# Design review: a minibinder against a Micrococcales acetyltransferase

The target was an acetyltransferase from Micrococcales.

Target sequence: MPTRIRLATPADLDALQGIEDAADQLLVDLLRPEDWPPAPTGASRAAEPGFLLVADEAADGSDAALVGFAHVLEVDGLAHLEQVAVPPEHGRRGHGRALVEASADEARRRGHRRITLRTFADVPWNAPSYARMGFAEEPPATPFHAALVETEARLGLDRLGRRIQMGRELD

Starting binder sequence: MIRFYDLEKYIYENPKEVLEVIKKYMKSDSEEDRKAIKELDYLYENMENDEEAKKKFFKLLSSVVYELLFF

Predicted complex (target, then binder):
Amino acid sequence: MPTRIRLATPADLDALQGIEDAADQLLVDLLRPEDWPPAPTGASRAAEPGFLLVADEAADGSDAALVGFAHVLEVDGLAHLEQVAVPPEHGRRGHGRALVEASADEARRRGHRRITLRTFADVPWNAPSYARMGFAEEPPATPFHAALVETEARLGLDRLGRRIQMGRELD
Amino acid sequence: MIRFYDLEKYIYENPKEVLEVIKKYMKSDSEEDRKAIKELDYLYENMENDEEAKKKFFKLLSSVVYELLFF
Repeated sequence: MPTRIRLATPADLDALQGIEDAADQLLVDLLRPEDWPPAPTGASRAAEPGFLLVADEAADGSDAALVGFAHVLEVDGLAHLEQVAVPPEHGRRGHGRALVEASADEARRRGHRRITLRTFADVPWNAPSYARMGFAEEPPATPFHAALVETEARLGLDRLGRRIQMGRELD
Repeated sequence: MIRFYDLEKYIYENPKEVLEVIKKYMKSDSEEDRKAIKELDYLYENMENDEEAKKKFFKLLSSVVYELLFF
């Protein structure tokens, strides 16, 4: 089935929390965290500066059939890929990679020269996959990125594993 | 709670439980998913006395886990 990556519309927003919660369920099943909060609403994501992309299956074009999304923050002149979510029942089909590449393309179109993300260092699939997409590990050197590290600590994300930042040039 | 640092160890120590978890998300209408599950089942049944089957099993199981989690 062909998948189309496009900017989210207001009609898409109500689906994003459910997509992210479904993506998180495999983590919950495997890692059995003591506490796992619900995902942010799509409306709350849309209220932040930046953009949202959705992966839409275009089998017949009659319904939006969302199989993933990406959220890029635009803060202090920086583009940061804050979230990519693909439910595991739609995983292993290239949607995550397509969303990351489309996020980079849209950031470039908006005039950004770089895009960053944060990921788990000790997940063997993550950093090599992002490296093949042009990302390289870097320190979180800006005030914006330092604040992200603090937020991750406050949310307890670093208790799941060591976190790193990666960046990609968009020229 | 299991950390990502320890996930490989958890997979190695609990292969049947992990296999059961990933099967909840693997689709019968996907040829790639059916092939992976069939291969995992075959390797799991043969790995006690075959070190090459054991290596193949854990490599495939881990790749499927991470692909479902992240891509």

All structures, and all verdicts on whether a substitution strengthened, weakened or preserved binding, were computed rather than measured.

## Trial 1: Y25V, M26Q, E67W

Binder Tyr25 lay against target Leu26 and Pro88 and hydrogen-bonded to Asp29. Binder Met26 touched target Arg92, while binder Glu67 formed a salt bridge with that arginine and touched target Trp125. Predicted binding was greatly reduced, and the starting design remained the parent sequence. The variant could not be placed reliably on the target, and no single substitution could be blamed.

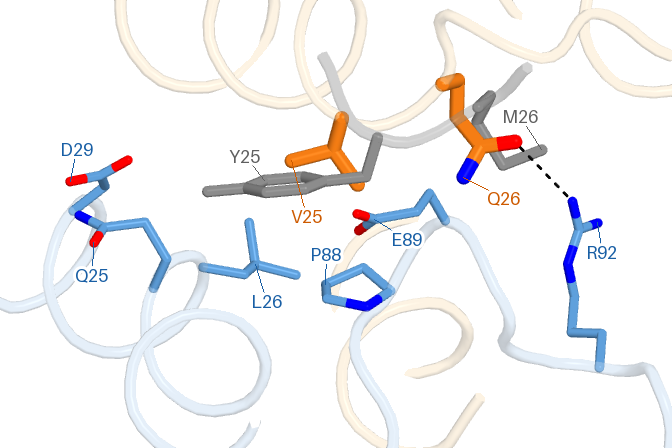
Y25V and M26Q near target Leu26, Asp29, Pro88 and Arg92, with old side chains gray, new ones orange and target residues blue. Only one of the repeated predictions is pictured each time, with dashes for its possible hydrogen bonds; a bond that most other predictions lack is treated as absent in the text.

## Trial 2: K24R

Lys24, in binder helix 2, only grazed target Asp29. Arginine improved predicted binding and entered the parent sequence. It formed a salt bridge with Asp29, probably because its longer reach and broad guanidinium group met the carboxylate more easily.

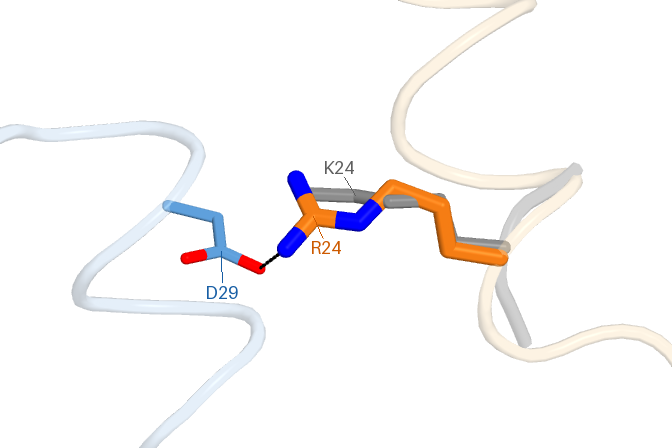
K24R beside target Asp29.

## Trial 3: S28N, Y66F, L69I

Binder Ser28, in a loop, had no lasting target contact. In binder helix 4, Tyr66 covered target Val123, Pro124 and Trp125, and Leu69 met target Leu26, Leu27 and Leu30. Predicted binding was essentially unchanged, so the parent sequence was kept. Binder Phe66 retained the same partners, suggesting that the ring mattered more than the hydroxyl. Binder Ile69 lost target Leu30, perhaps offset by binder Leu7 reaching target Leu30 and Leu31.

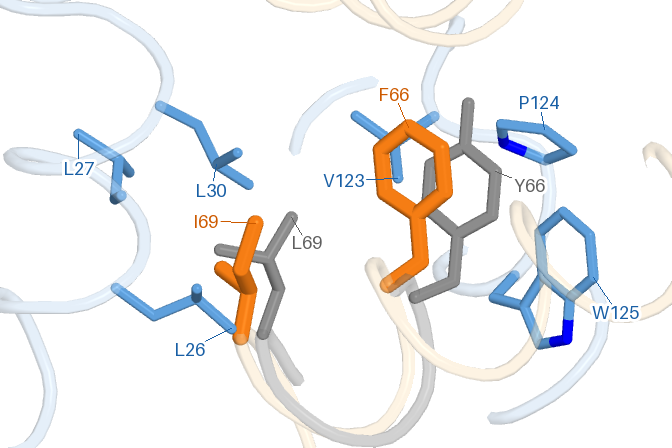
L69I and Y66F with target Leu26, Leu27, Leu30, Val123, Pro124 and Trp125.

## Trial 4: D33S, F71Q

Asp33, in binder helix 3, formed salt bridges with target Arg92 and Arg93. The binder's terminal Phe71 nestled against target Gly96, Ser129, Tyr130 and Met133, with a backbone hydrogen bond to Arg92. The variant was expected to be a much weaker binder and was dropped. No dependable binding arrangement emerged, plausibly because charge pairing and aromatic packing were removed together.

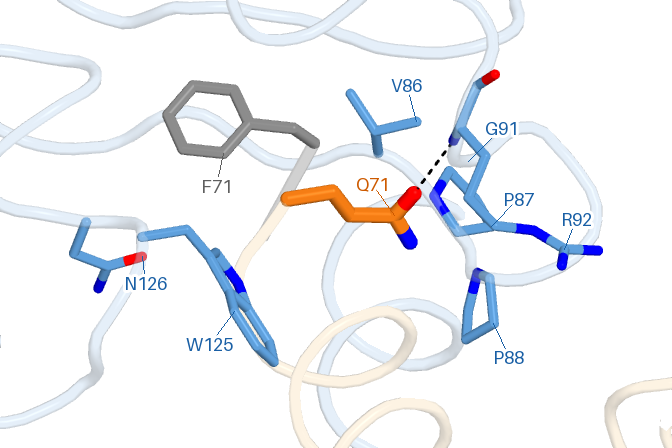
F71Q near target Pro88, Arg92, Trp125 and Asn126.

## Trial 5: D6M

Asp6, in binder helix 1, made no persistent contact with the target. Methionine reduced predicted binding and was not adopted. It made no lasting contact either. The binder's first three residues lost some interactions while its Tyr10 gained target Leu30 and Leu31, leaving no clear explanation.

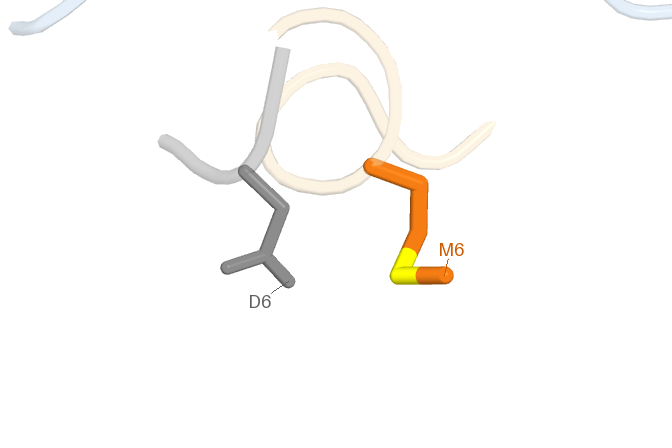
D6M, with no target residue close enough to draw.

## Trial 6: L69V

Binder Leu69 rested on the helical patch of target Leu26, Leu27 and Leu30. With valine, predicted binding was reduced, so leucine stayed. The shorter side chain no longer reached target Leu30. Isoleucine had also lost that contact without a net penalty in trial 3, so valine's smaller hydrophobic bulk may have mattered, although that earlier trial included other substitutions.

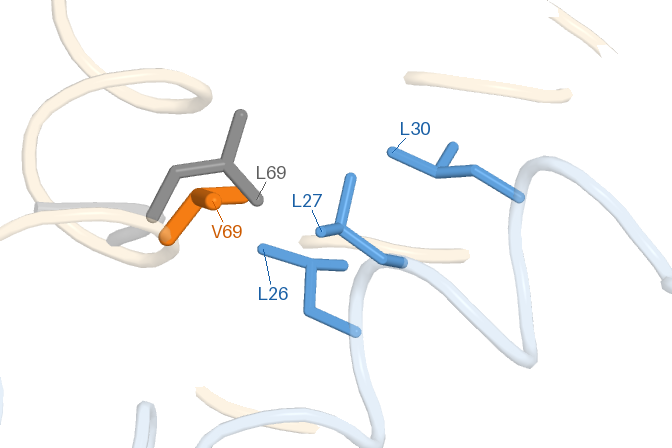
L69V against target Leu26, Leu27 and Leu30.

## Trial 7: Y66K, E67Y, L68V

In binder helix 4, Tyr66 touched target Val123, Pro124 and Trp125; Glu67 engaged target Arg92 and Trp125; and Leu68 met target Leu26, Pro88 and Arg92. Predicted binding was sharply reduced, and the parent sequence stood. The modelled complex was too uncertain to interpret. Losing a ring, a salt bridge and aliphatic bulk at once probably undermined this helix's hold.

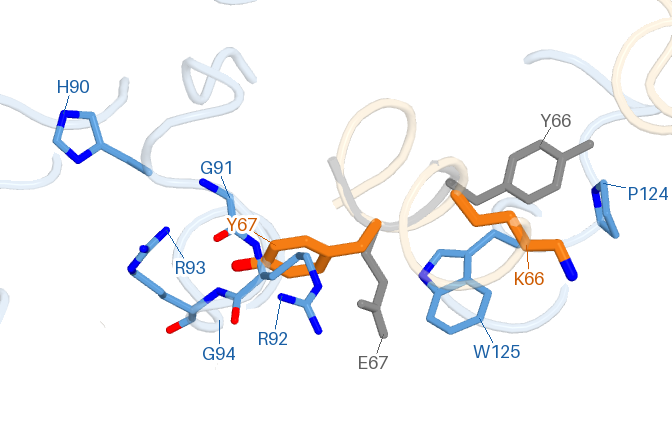
Y66K and E67Y near target Arg92, Pro124 and Trp125, with the variant laid onto the earlier design's pose.

## Trial 8: E32K

Glu32, in binder helix 3, lay at the edge of contact with target Arg92. The lysine variant was expected to be a weaker binder and was set aside. Binder Lys32 pressed against that arginine, making repulsion between positive charges the likely cause.

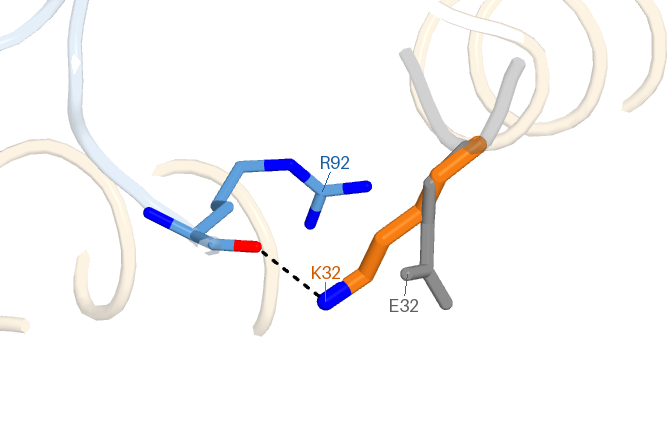
E32K beside target Arg92.

## Trial 9: F4S

Phe4, in binder helix 1, sat among target Leu27, Leu31, Phe120, Val123 and Leu160, and shared a backbone hydrogen bond with Leu160. Serine greatly reduced predicted binding, and phenylalanine was retained. Binder Ser4 held no stable contact. A small polar side chain presumably could not fill this hydrophobic pocket, pointing to Phe4 as an anchor.

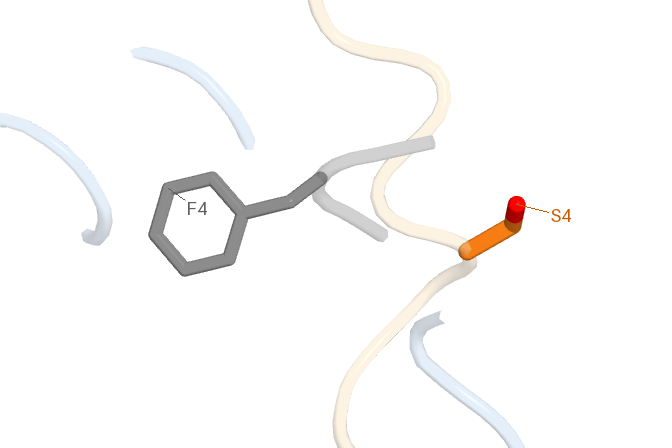
F4S, with the old binder laid onto the new pose and no target residue close enough to draw.

## Trial 10: L7I, F71Y

Leu7, in binder helix 1, brushed target Leu31, while binder Phe71 contacted target Gly96, Ser129, Tyr130 and Met133. A much weaker binder was predicted, and neither substitution was kept. Binder Ile7 touched target Leu27. Binder Tyr71 hydrogen-bonded to target Ser129 and touched Arg97, but left Tyr130 and Met133. The hydroxyl may have displaced the ring from its hydrophobic seat, though L7I could also have contributed.

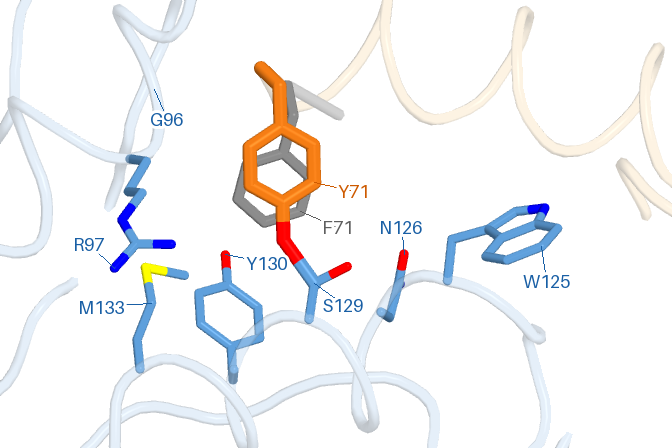
F71Y among target Gly96, Arg97, Ser129, Tyr130 and Met133.

## Trial 11: V65I, F71Y

Val65, in binder helix 4, skimmed target Leu26 and Leu30, and binder Phe71 occupied its site by target Tyr130 and Met133. Predicted binding was reduced, leaving the parent sequence in place. Binder Ile65 remained peripheral. Binder Tyr71 again lost target Tyr130 and Met133, despite hydrogen bonds to Ser129 and the backbone from Arg92 to His95. Polar bonds seemed a poor exchange for that packing, although F71Y was never tested alone.

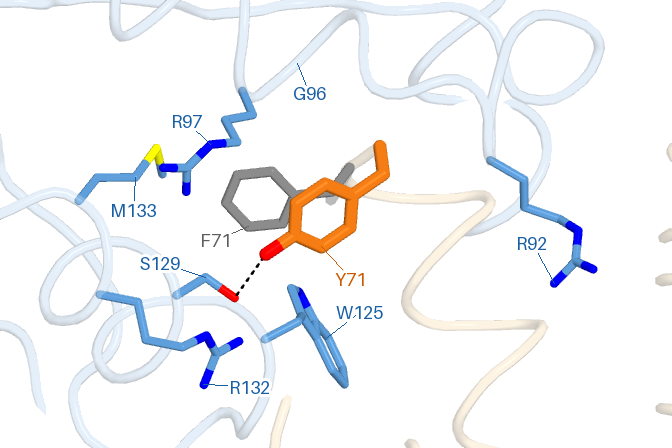
F71Y near target Arg92, Arg97, Ser129 and Met133.

## Trial 12: I2S

Ile2, in the binder's N-terminal loop, held target Leu31 through packing and a backbone hydrogen bond. Serine reduced predicted binding and was discarded. It bonded instead to the backbone of target Leu160, and binder Phe4 lost target Leu31. Isoleucine probably helped position this segment around the anchor.

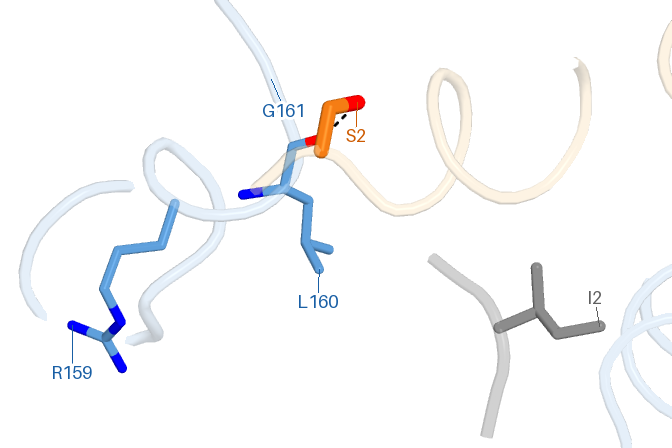
I2S near target Arg159, Leu160 and Gly161, with the old binder laid onto the new pose.

## Trial 13: R3Y, Y5K, V21T

Binder Arg3 lay against target Arg159 and Leu160, binder Tyr5 against target Asp122, and binder Val21 against target Leu30. Predicted binding improved, and all three substitutions joined the parent sequence. Each new residue kept the same partners. Binder Tyr3 may have relieved repulsion with target Arg159, and binder Lys5 may have complemented target Asp122, though no salt bridge appeared and neither effect was isolated.

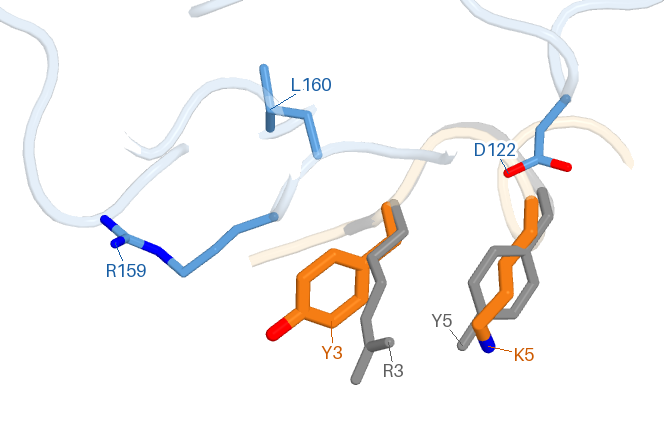
R3Y and Y5K with target Asp122, Arg159 and Leu160.

## Trial 14: E32D

Binder Glu32 made only glancing contact with target Arg92. Aspartate left predicted binding about the same and was not carried forward. Its contact was similarly marginal. Together with trial 8, this suggested that charge mattered more here than length.

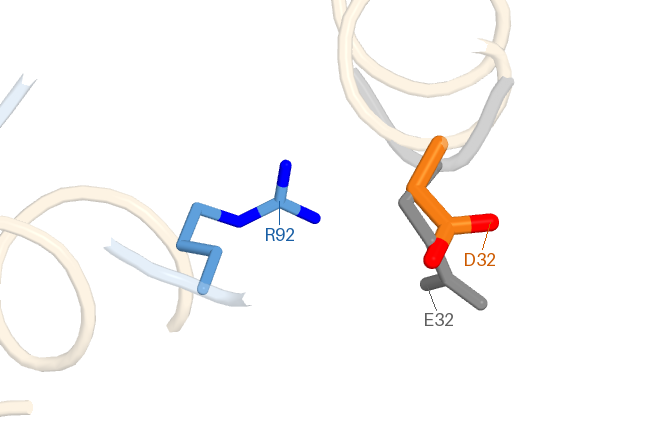
E32D beside target Arg92.

## Trial 15: N14E, T21I

Binder Asn14, in a loop, had no consistent target partner, while Thr21 in binder helix 2 touched target Leu30. The variant was expected to be a stronger binder and became the parent sequence. Binder Glu14 gained no contact, and binder Ile21 stayed on target Leu30. Isoleucine plausibly suited that leucine better than polar threonine, but an indirect contribution from N14E remained possible.

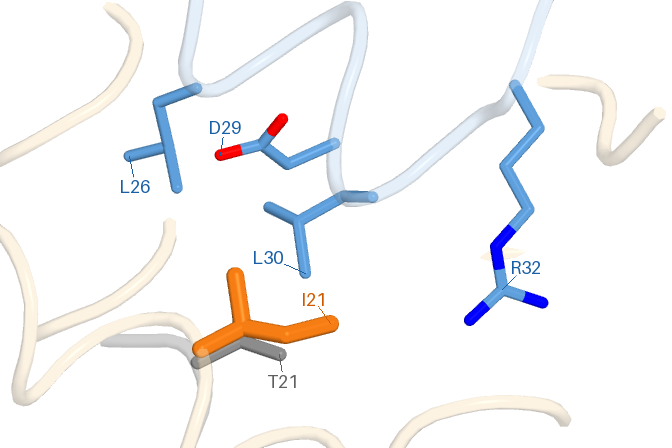
T21I near target Leu26, Asp29, Leu30 and Arg32.

## Trial 16: N49K

Asn49 sat in a binder loop without sustained target contact. Predicted binding was effectively unchanged, and asparagine stayed. Lysine also found no partner, consistent with a position outside the interface.

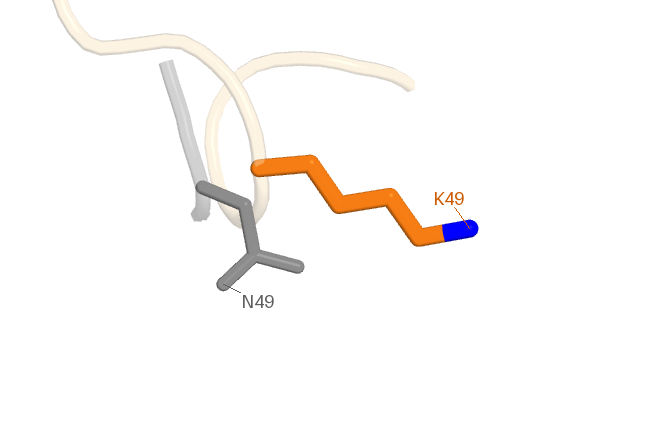
N49K, with no target residue near enough to show.

## Trial 17: I2N, F4E

Binder Ile2 held target Leu31, and binder Phe4 filled the hydrophobic pocket that included target Phe120 and Val123. The pair reduced predicted binding and was not kept. Binder Asn2 shifted to target Arg159 and Leu160. Binder Glu4 kept its backbone bond but lost the pocket and sat by target Asp122, where repulsion was likely. Binder Tyr3 moved onto target Leu27, Leu31 and Trp36, perhaps softening the loss.

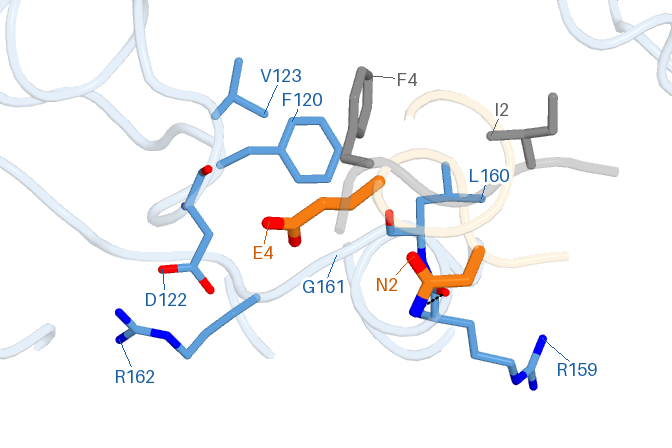
F4E and I2N near target Phe120, Asp122, Val123, Arg159 and Leu160.

## The best design and what the target wants

The best design came from trial 15. It carried R3Y, Y5K, N14E, V21I and K24R, and was expected to be a much stronger binder than the starting design, with a confidently modelled interface.

Final sequence: MIYFKDLEKYIYEEPKEVLEIIKRYMKSDSEEDRKAIKELDYLYENMENDEEAKKKFFKLLSSVVYELLFF

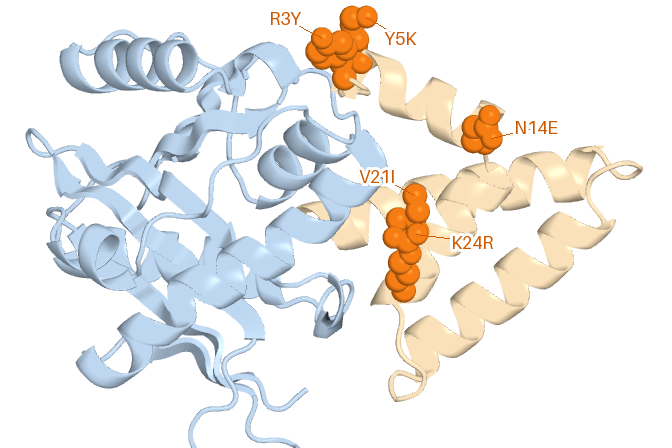
The final complex, with the target pale blue, the binder pale orange and side chains that differ from the start as orange spheres.

The predictions favored a phenylalanine near each end of the binder: Phe4 among target Leu27, Leu31, Phe120, Val123 and Leu160, and, on less direct evidence, Phe71 against target Tyr130 and Met133. Bulky aliphatic residues at binder positions 2, 21 and 69 suited the target's leucine-rich helix. An aromatic ring at binder position 66 covered target Pro124 and Trp125. Binder Tyr25, Asp33, Glu67 and Leu68 appeared worth preserving, though they were changed only in combination.

The predictions also favored complementary charge: arginine at binder position 24 for target Asp29, and acidic residues at binder positions 32, 33 and 67, all of which formed salt bridges with target Arg92 in the final model. Binder Tyr3 and Lys5 were supported only as part of a group. The changes to avoid were polar residues at binder positions 2 and 4, a smaller side chain at 69, positive charge beside target Arg92 and, probably, a polar group at 71, even tyrosine's hydroxyl.